Designing a minibinder against a Tissierellia macro domain

The binder covers a surface made of an exposed strand edge and the helices on either side of it, where hydrophobic side chains mingle with charged ones. The target is a macro domain-containing protein from Tissierellia, and the sequence used may be just one of its domains.

Target sequence: MDIRVVSESIFDIESDCIVYFVDNAFSSEDTMELVSKAGDRLLDVFSKISSFATGEFKIVPAFNLKTTYVIISSIPQRIENEEDEKFLEEIFSNILSGIEKYEFNTIAVDVTRLSNSYSSKHSEVFKRFLRNVKKDIVVFMCK

Starting binder, 65 residues: MEEEERYAFRDDDGNVVIIRFFYDKRDGYPFFIIEVRPPSSDVPVSSPRSYRRLLALPRRALRRR

All structures and binding outcomes here come from a computer model, and none is measured in an assay. Each variant is built on the best design so far and compared with it, and its mutations are kept only if it does better. Residues belong to the binder unless marked as the target's.

Asp11, in the first strand, forms a salt bridge with target Lys101, while Arg65, in the tail, lies near the like-charged target Arg41. Do p.Asp11Lys and p.Arg65Lys weaken or strengthen binding? They are predicted to weaken it. Lys11 only grazes target Ser97 and Gly98, Lys65 has no stable partner, and Asp13 also loses its bridge to target Lys101. Putting a positive charge beside that lysine is the likely problem.

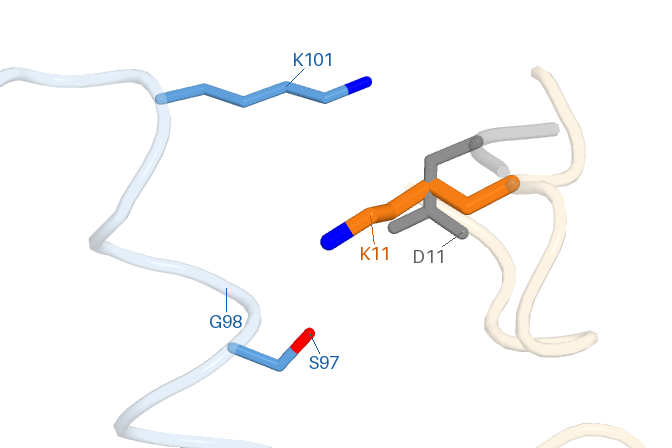
The p.Asp11Lys site near target Ser97, Gly98 and Lys101, with the old side chain gray, the new one orange and target residues blue. In every panel, a dashed line is a polar contact in that particular model; some don't hold up in repeat predictions, and the text doesn't count them.

Arg37, in the third strand, pairs with target Glu56, and Pro58, in the helix, brushes target Tyr69. Does a variant with p.Arg37Lys and p.Pro58Ile outperform the starting design? In the model it does, and both mutations are kept. Lys37 preserves the salt bridge, though near target Lys58, and Ile58 rests against target Tyr102. Isoleucine plausibly adds hydrophobic contact and suits a helix better than proline.

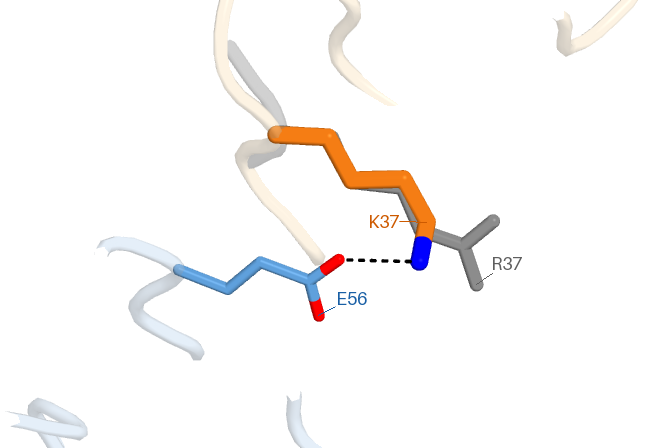
The p.Arg37Lys site with target Glu56.

Asn15, in the second strand, skims target Asn94, and Arg63, in the tail, skims target Tyr69. Do p.Asn15Leu and p.Arg63Leu favour binding or disfavour it? Neither, the prediction suggests. Leu15 settles against target Asn94 and the backbone of Leu63 hydrogen-bonds to target Tyr69, but these peripheral contacts apparently add little.

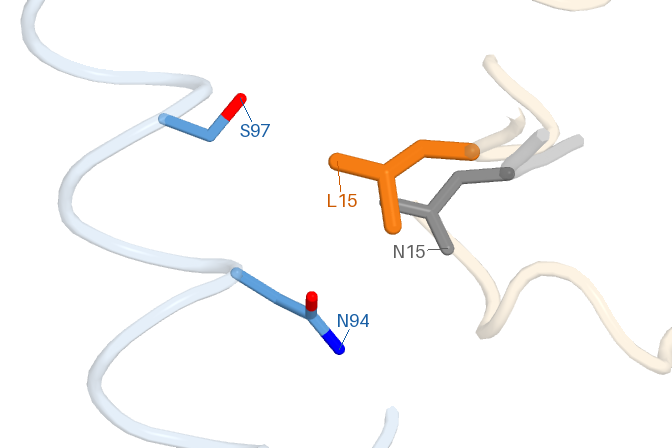
The p.Asn15Leu site with target Asn94 and Ser97.

In the third strand, Phe32 lies against target Tyr69 and Glu35 forms a salt bridge with target Lys58. Is p.Phe32His with p.Glu35Gly an upgrade? No, it is a predicted downgrade. Both new residues make only faint contact. Histidine is more polar than phenylalanine, and glycine removes the charge and may loosen the strand, so either could be responsible.

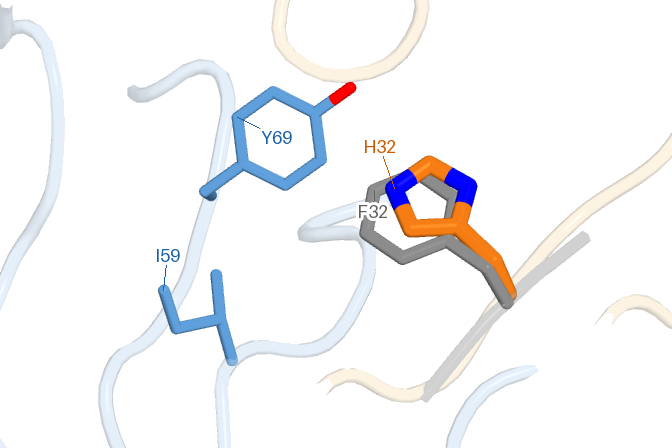
The p.Phe32His site with target Ile59 and Tyr69.

Val36, in the same strand, meets target Phe57 through both backbone hydrogen bonding and its side chain, while Arg63 hardly reaches target Tyr69. Do p.Val36Ala and p.Arg63Asn weaken or strengthen binding? Computed binding weakens. Ala36 retains the contacts with target Phe57, Asn63 finds no partner, and Ala61 loses a backbone hydrogen bond to target Tyr69. Alanine may fill the space less well and is a poorer strand former.

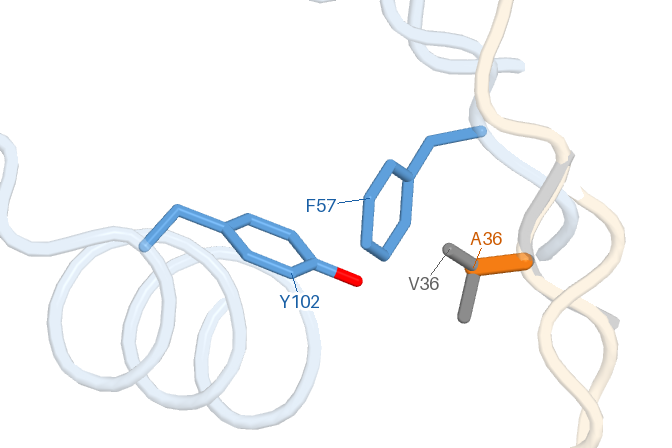
The p.Val36Ala site with target Phe57 and Tyr102.

With Val36 still against target Phe57 and Arg63 at the fringe, does p.Val36Leu with p.Arg63Tyr outperform the best design so far? No, it is predicted to underperform by a wide margin. Leu36 keeps the same partner, Tyr63 has none, and Arg59 loses its hydrogen bond to the backbone of target Lys101. With smaller and larger replacements both faring poorly, valine's branched shape may matter, although position 63 changes each time too.

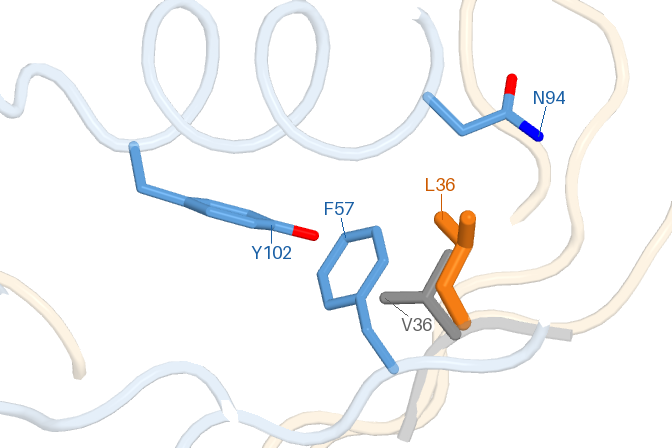
The p.Val36Leu site with target Phe57, Asn94 and Tyr102.

Ser40 sits in a loop without a target partner, and Ala61, in the helix, hydrogen-bonds through its backbone to target Tyr69. Do p.Ser40Asp and p.Ala61Leu favour binding or disfavour it? The model says they favour it, so both are carried forward. Asp40 remains free and Leu61 keeps the hydrogen bond, while Pro38 gains contact with target Gly55 and Glu56. Neither new side chain's contacts explain the gain.

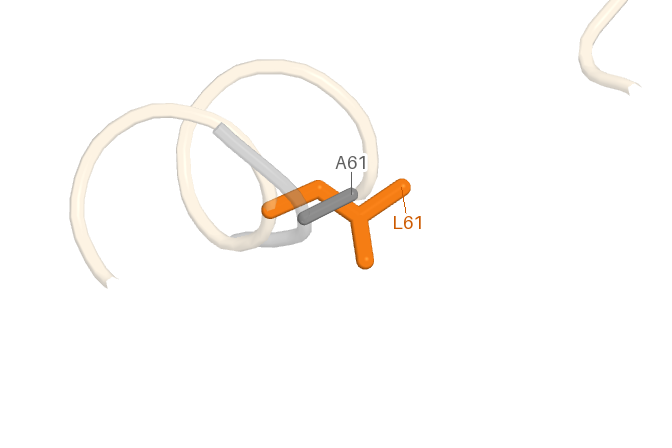
The p.Ala61Leu site, with no target residue close enough to draw.

Tyr29, in the third strand, grazes target Arg41, and Glu35 pairs with target Lys58. Is p.Tyr29Ile with p.Glu35Leu an upgrade? No, the model shows a large downgrade. Ile29 remains marginal, and Leu35 touches target Glu56 and Lys58 but cannot form a salt bridge. As with glycine here, losing the acid is a likely cost.

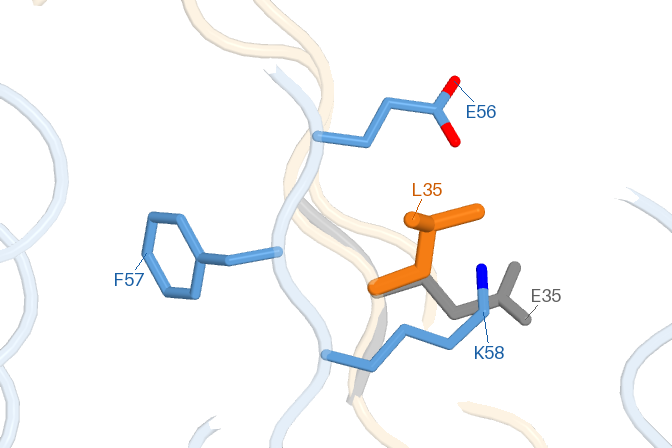
The p.Glu35Leu site with target Glu56, Phe57 and Lys58.

Asn15 lightly touches target Asn94, and Leu55, in the helix, leans on target Tyr102. Do p.Asn15Tyr and p.Leu55Phe weaken or strengthen binding? They weaken predicted binding sharply. Tyr15 hydrogen-bonds to target Asn94 and Phe55 also reaches target Lys101, but Asp12 loses its salt bridge to that lysine and Asp13 its hydrogen bond to target Ser97. The rings may crowd the acidic loop.

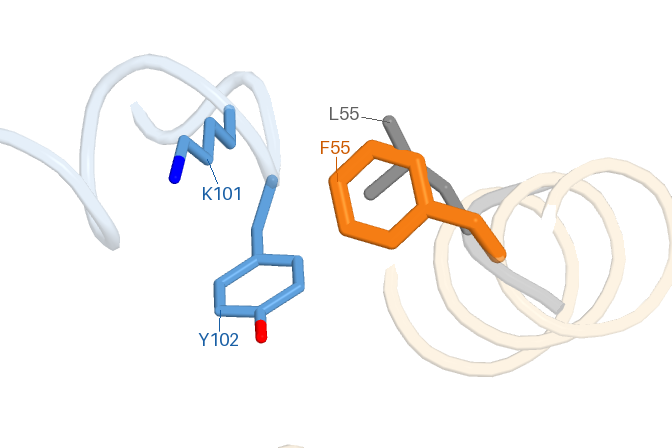
The p.Leu55Phe site with target Lys101 and Tyr102.

Arg26, in a loop, has no stable target contact, while Arg63 by now forms a salt bridge with target Glu103. Does p.Arg26Ala with p.Arg63Gln beat the best design so far? No, computed performance is on par. Ala26 stays free and Gln63 only brushes target Glu103, suggesting that this bridge is dispensable.

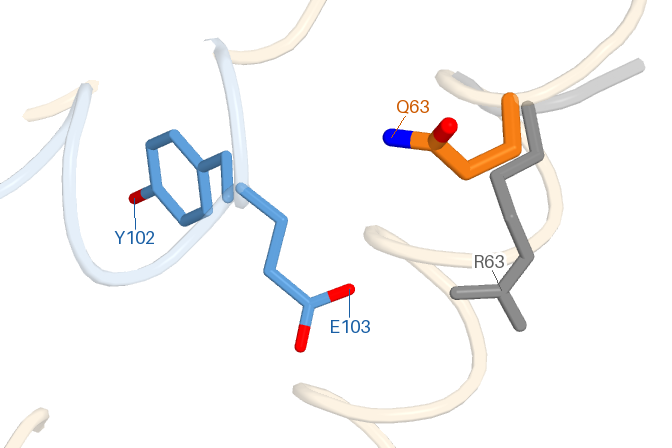
The p.Arg63Gln site with target Tyr102 and Glu103.

Arg26 has no partner, whereas Ile34, in the middle of the third strand, pairs its backbone with target Ile59 and rests against that residue. Do p.Arg26Lys and p.Ile34Glu favour binding or disfavour it? The prediction strongly disfavours them. Lys26 stays free, and Glu34 gains a salt bridge to target Lys101 and a hydrogen bond to target Tyr102. However, the binder shifts, and Asp11, Asp12 and Asp13 all lose that lysine. The new acid probably competes with them while putting charge into a hydrophobic site.

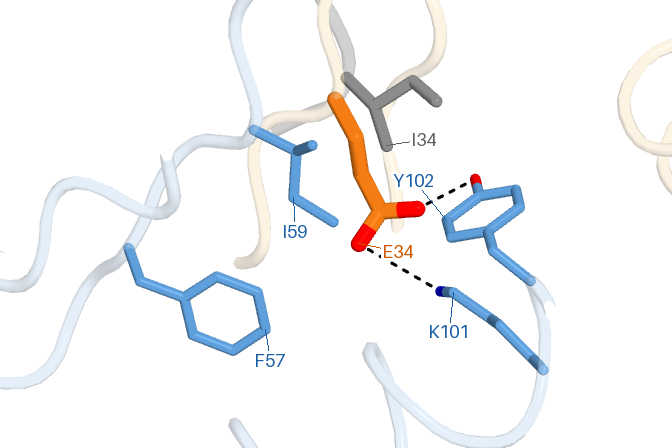
The p.Ile34Glu site with target Phe57, Ile59, Lys101 and Tyr102.

Arg20, in the second strand, hydrogen-bonds to the backbone of target Lys48, and Asp27, in a loop, pairs with target Arg41. Is p.Arg20Ile with p.Asp27Asn an upgrade? No, it is a steep computed downgrade. Neither replacement holds on to the target. Isoleucine's side chain cannot donate a hydrogen bond and asparagine lacks the charge, so either loss may loosen the grip on this target helix.

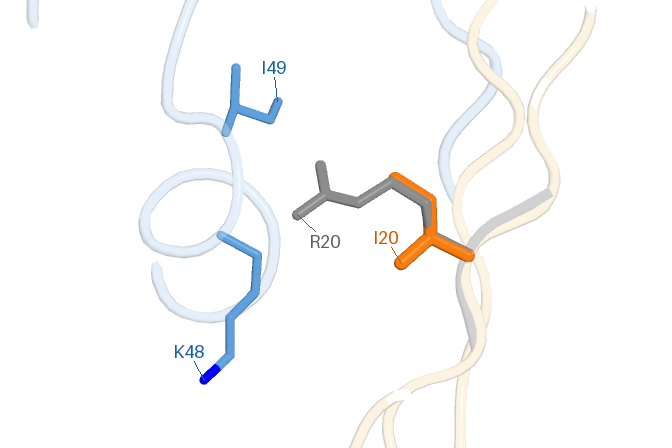
The p.Arg20Ile site with target Lys48 and Ile49.

Pro38, just past the third strand, lies against target Gly55 and Glu56, and Leu55 against target Tyr102. Do p.Pro38Asn and p.Leu55Tyr weaken or strengthen binding? They are expected to weaken it, even though Asn38 makes hydrogen bonds with target Thr54 and Glu56 and Tyr55 extends to target Lys101. An aromatic ring at position 55 may again fit poorly, or the loop may miss proline's rigidity.

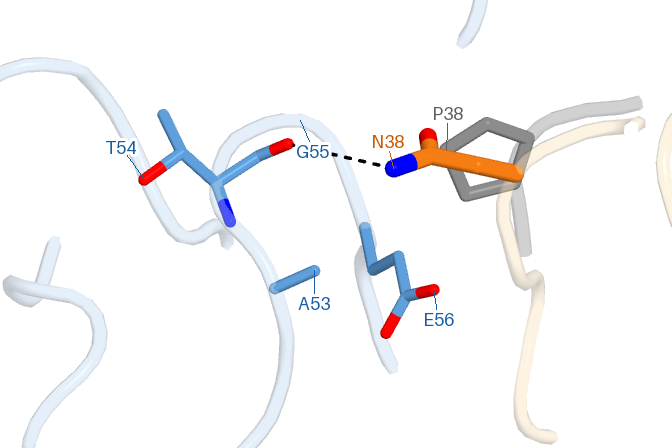
The p.Pro38Asn site with target Ala53, Thr54, Gly55 and Glu56.

In the second strand, Asn15 grazes target Asn94 and Phe22 lies against target Lys48. Does p.Asn15Leu with p.Phe22Trp outperform the best design so far? It is predicted to, and both mutations are kept. Leu15 rests on target Asn94, and the larger ring of Trp22 spans target Val45 and Lys48. The earlier neutral variant containing Leu15 points toward tryptophan's wider coverage as the cause, without isolating it.

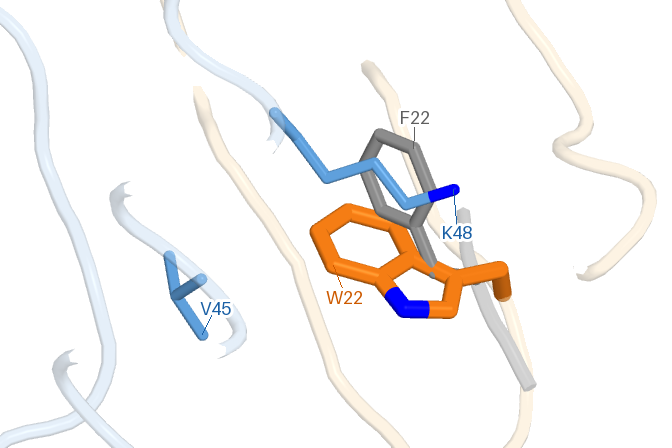
The p.Phe22Trp site with target Val45 and Lys48.

Arg26 still has no partner, while Leu62, in the helix, nestles among target Tyr69, Tyr102 and Phe104 and hydrogen-bonds through its backbone to the first of them. Do p.Arg26Tyr and p.Leu62Ala favour binding or disfavour it? They disfavour it in the model. Tyr26 gains no contact, and Ala62 touches only target Tyr69, without the hydrogen bond. Alanine is probably too short for this aromatic cluster.

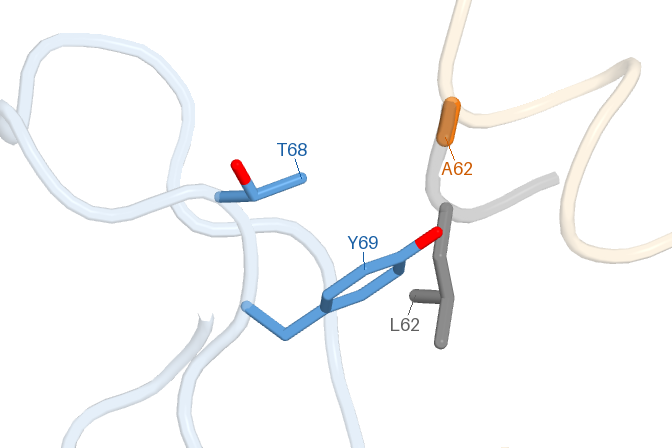
The p.Leu62Ala site with target Thr68 and Tyr69, with the old binder laid onto the new pose.

Neither Arg53, in the helix, nor Arg65, in the tail, has a lasting target contact. Is p.Arg53Glu with p.Arg65Tyr an upgrade? No, a downgrade is predicted. The new residues make no stable contact either. Arg63 loses its bridge to target Glu103, but that loss was tolerated earlier, so the contacts leave this result unexplained.

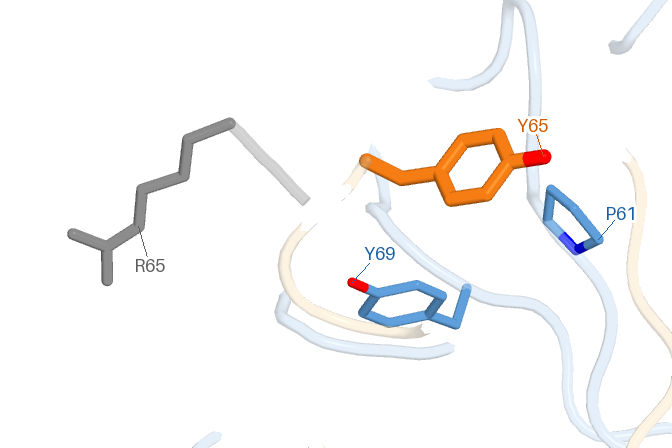
The p.Arg65Tyr site with target Pro61 and Tyr69, with the old binder laid onto the new pose.

Phe32 now sits among target Ile59, Val60, Pro61 and Tyr69, while Leu61 only brushes target Tyr69. Do p.Phe32Tyr and p.Leu61Tyr weaken or strengthen binding? Modelled binding weakens greatly. Tyr32 loses target Ile59, Tyr61 has no partner, and Ile58 and Arg59 lose their contacts with target Tyr102 and Lys101, respectively. Like histidine, tyrosine may be too polar at position 32, though the other mutation could also displace the helix.

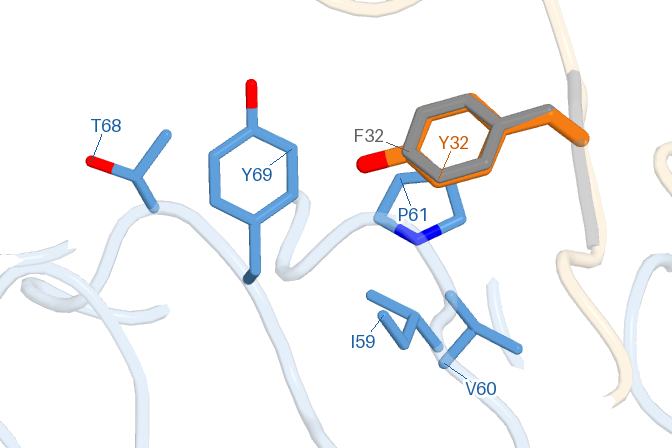
The p.Phe32Tyr site with target Ile59, Val60, Pro61, Thr68 and Tyr69.

The best design overall carries p.Asn15Leu, p.Phe22Trp, p.Arg37Lys, p.Ser40Asp, p.Pro58Ile and p.Ala61Leu. It is predicted to bind far better than the starting design, with a confidently modelled interface.

Final binder: MEEEERYAFRDDDGLVVIIRFWYDKRDGYPFFIIEVKPPDSDVPVSSPRSYRRLLALIRRLLRRR

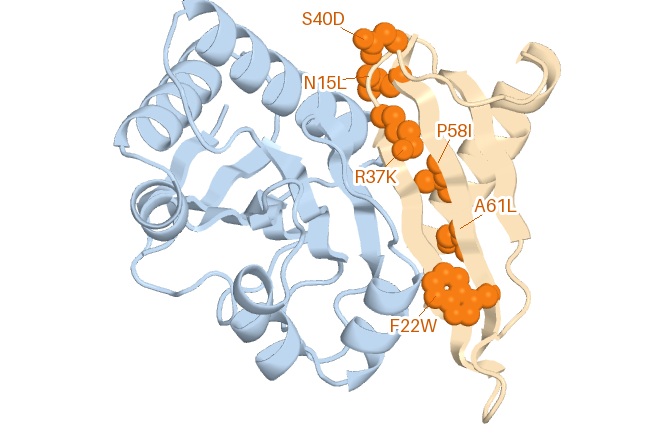
The final complex, with the target pale blue, the binder pale orange and side chains that differ from the start shown as orange spheres.

The predictions favor a binder strand that pairs its backbone with target Phe57 and Ile59 and carries hydrophobic side chains: Phe32, Ile33, Ile34 and Val36. Beside it, they favor a broad ring at position 22 over target Val45 and Lys48, and aliphatic Leu55, Ile58 and Leu62 against the aromatic cluster around target Tyr102. The preferred polar partners are acids at positions 11 to 13 for target Lys101, Glu35 for target Lys58, Asp27 for target Arg41, a positive residue at 37 for target Glu56, and Arg20 for the backbone of target Lys48.

Since mutations come in pairs, each preference is an inference. The predictions argue against removing those polar partners, with the bridge from Arg63 appearing optional by comparison. They also argue against polar groups at 32 or 34, resizing Val36, shortening Leu62 and placing rings at 55, even where a replacement brings new contacts.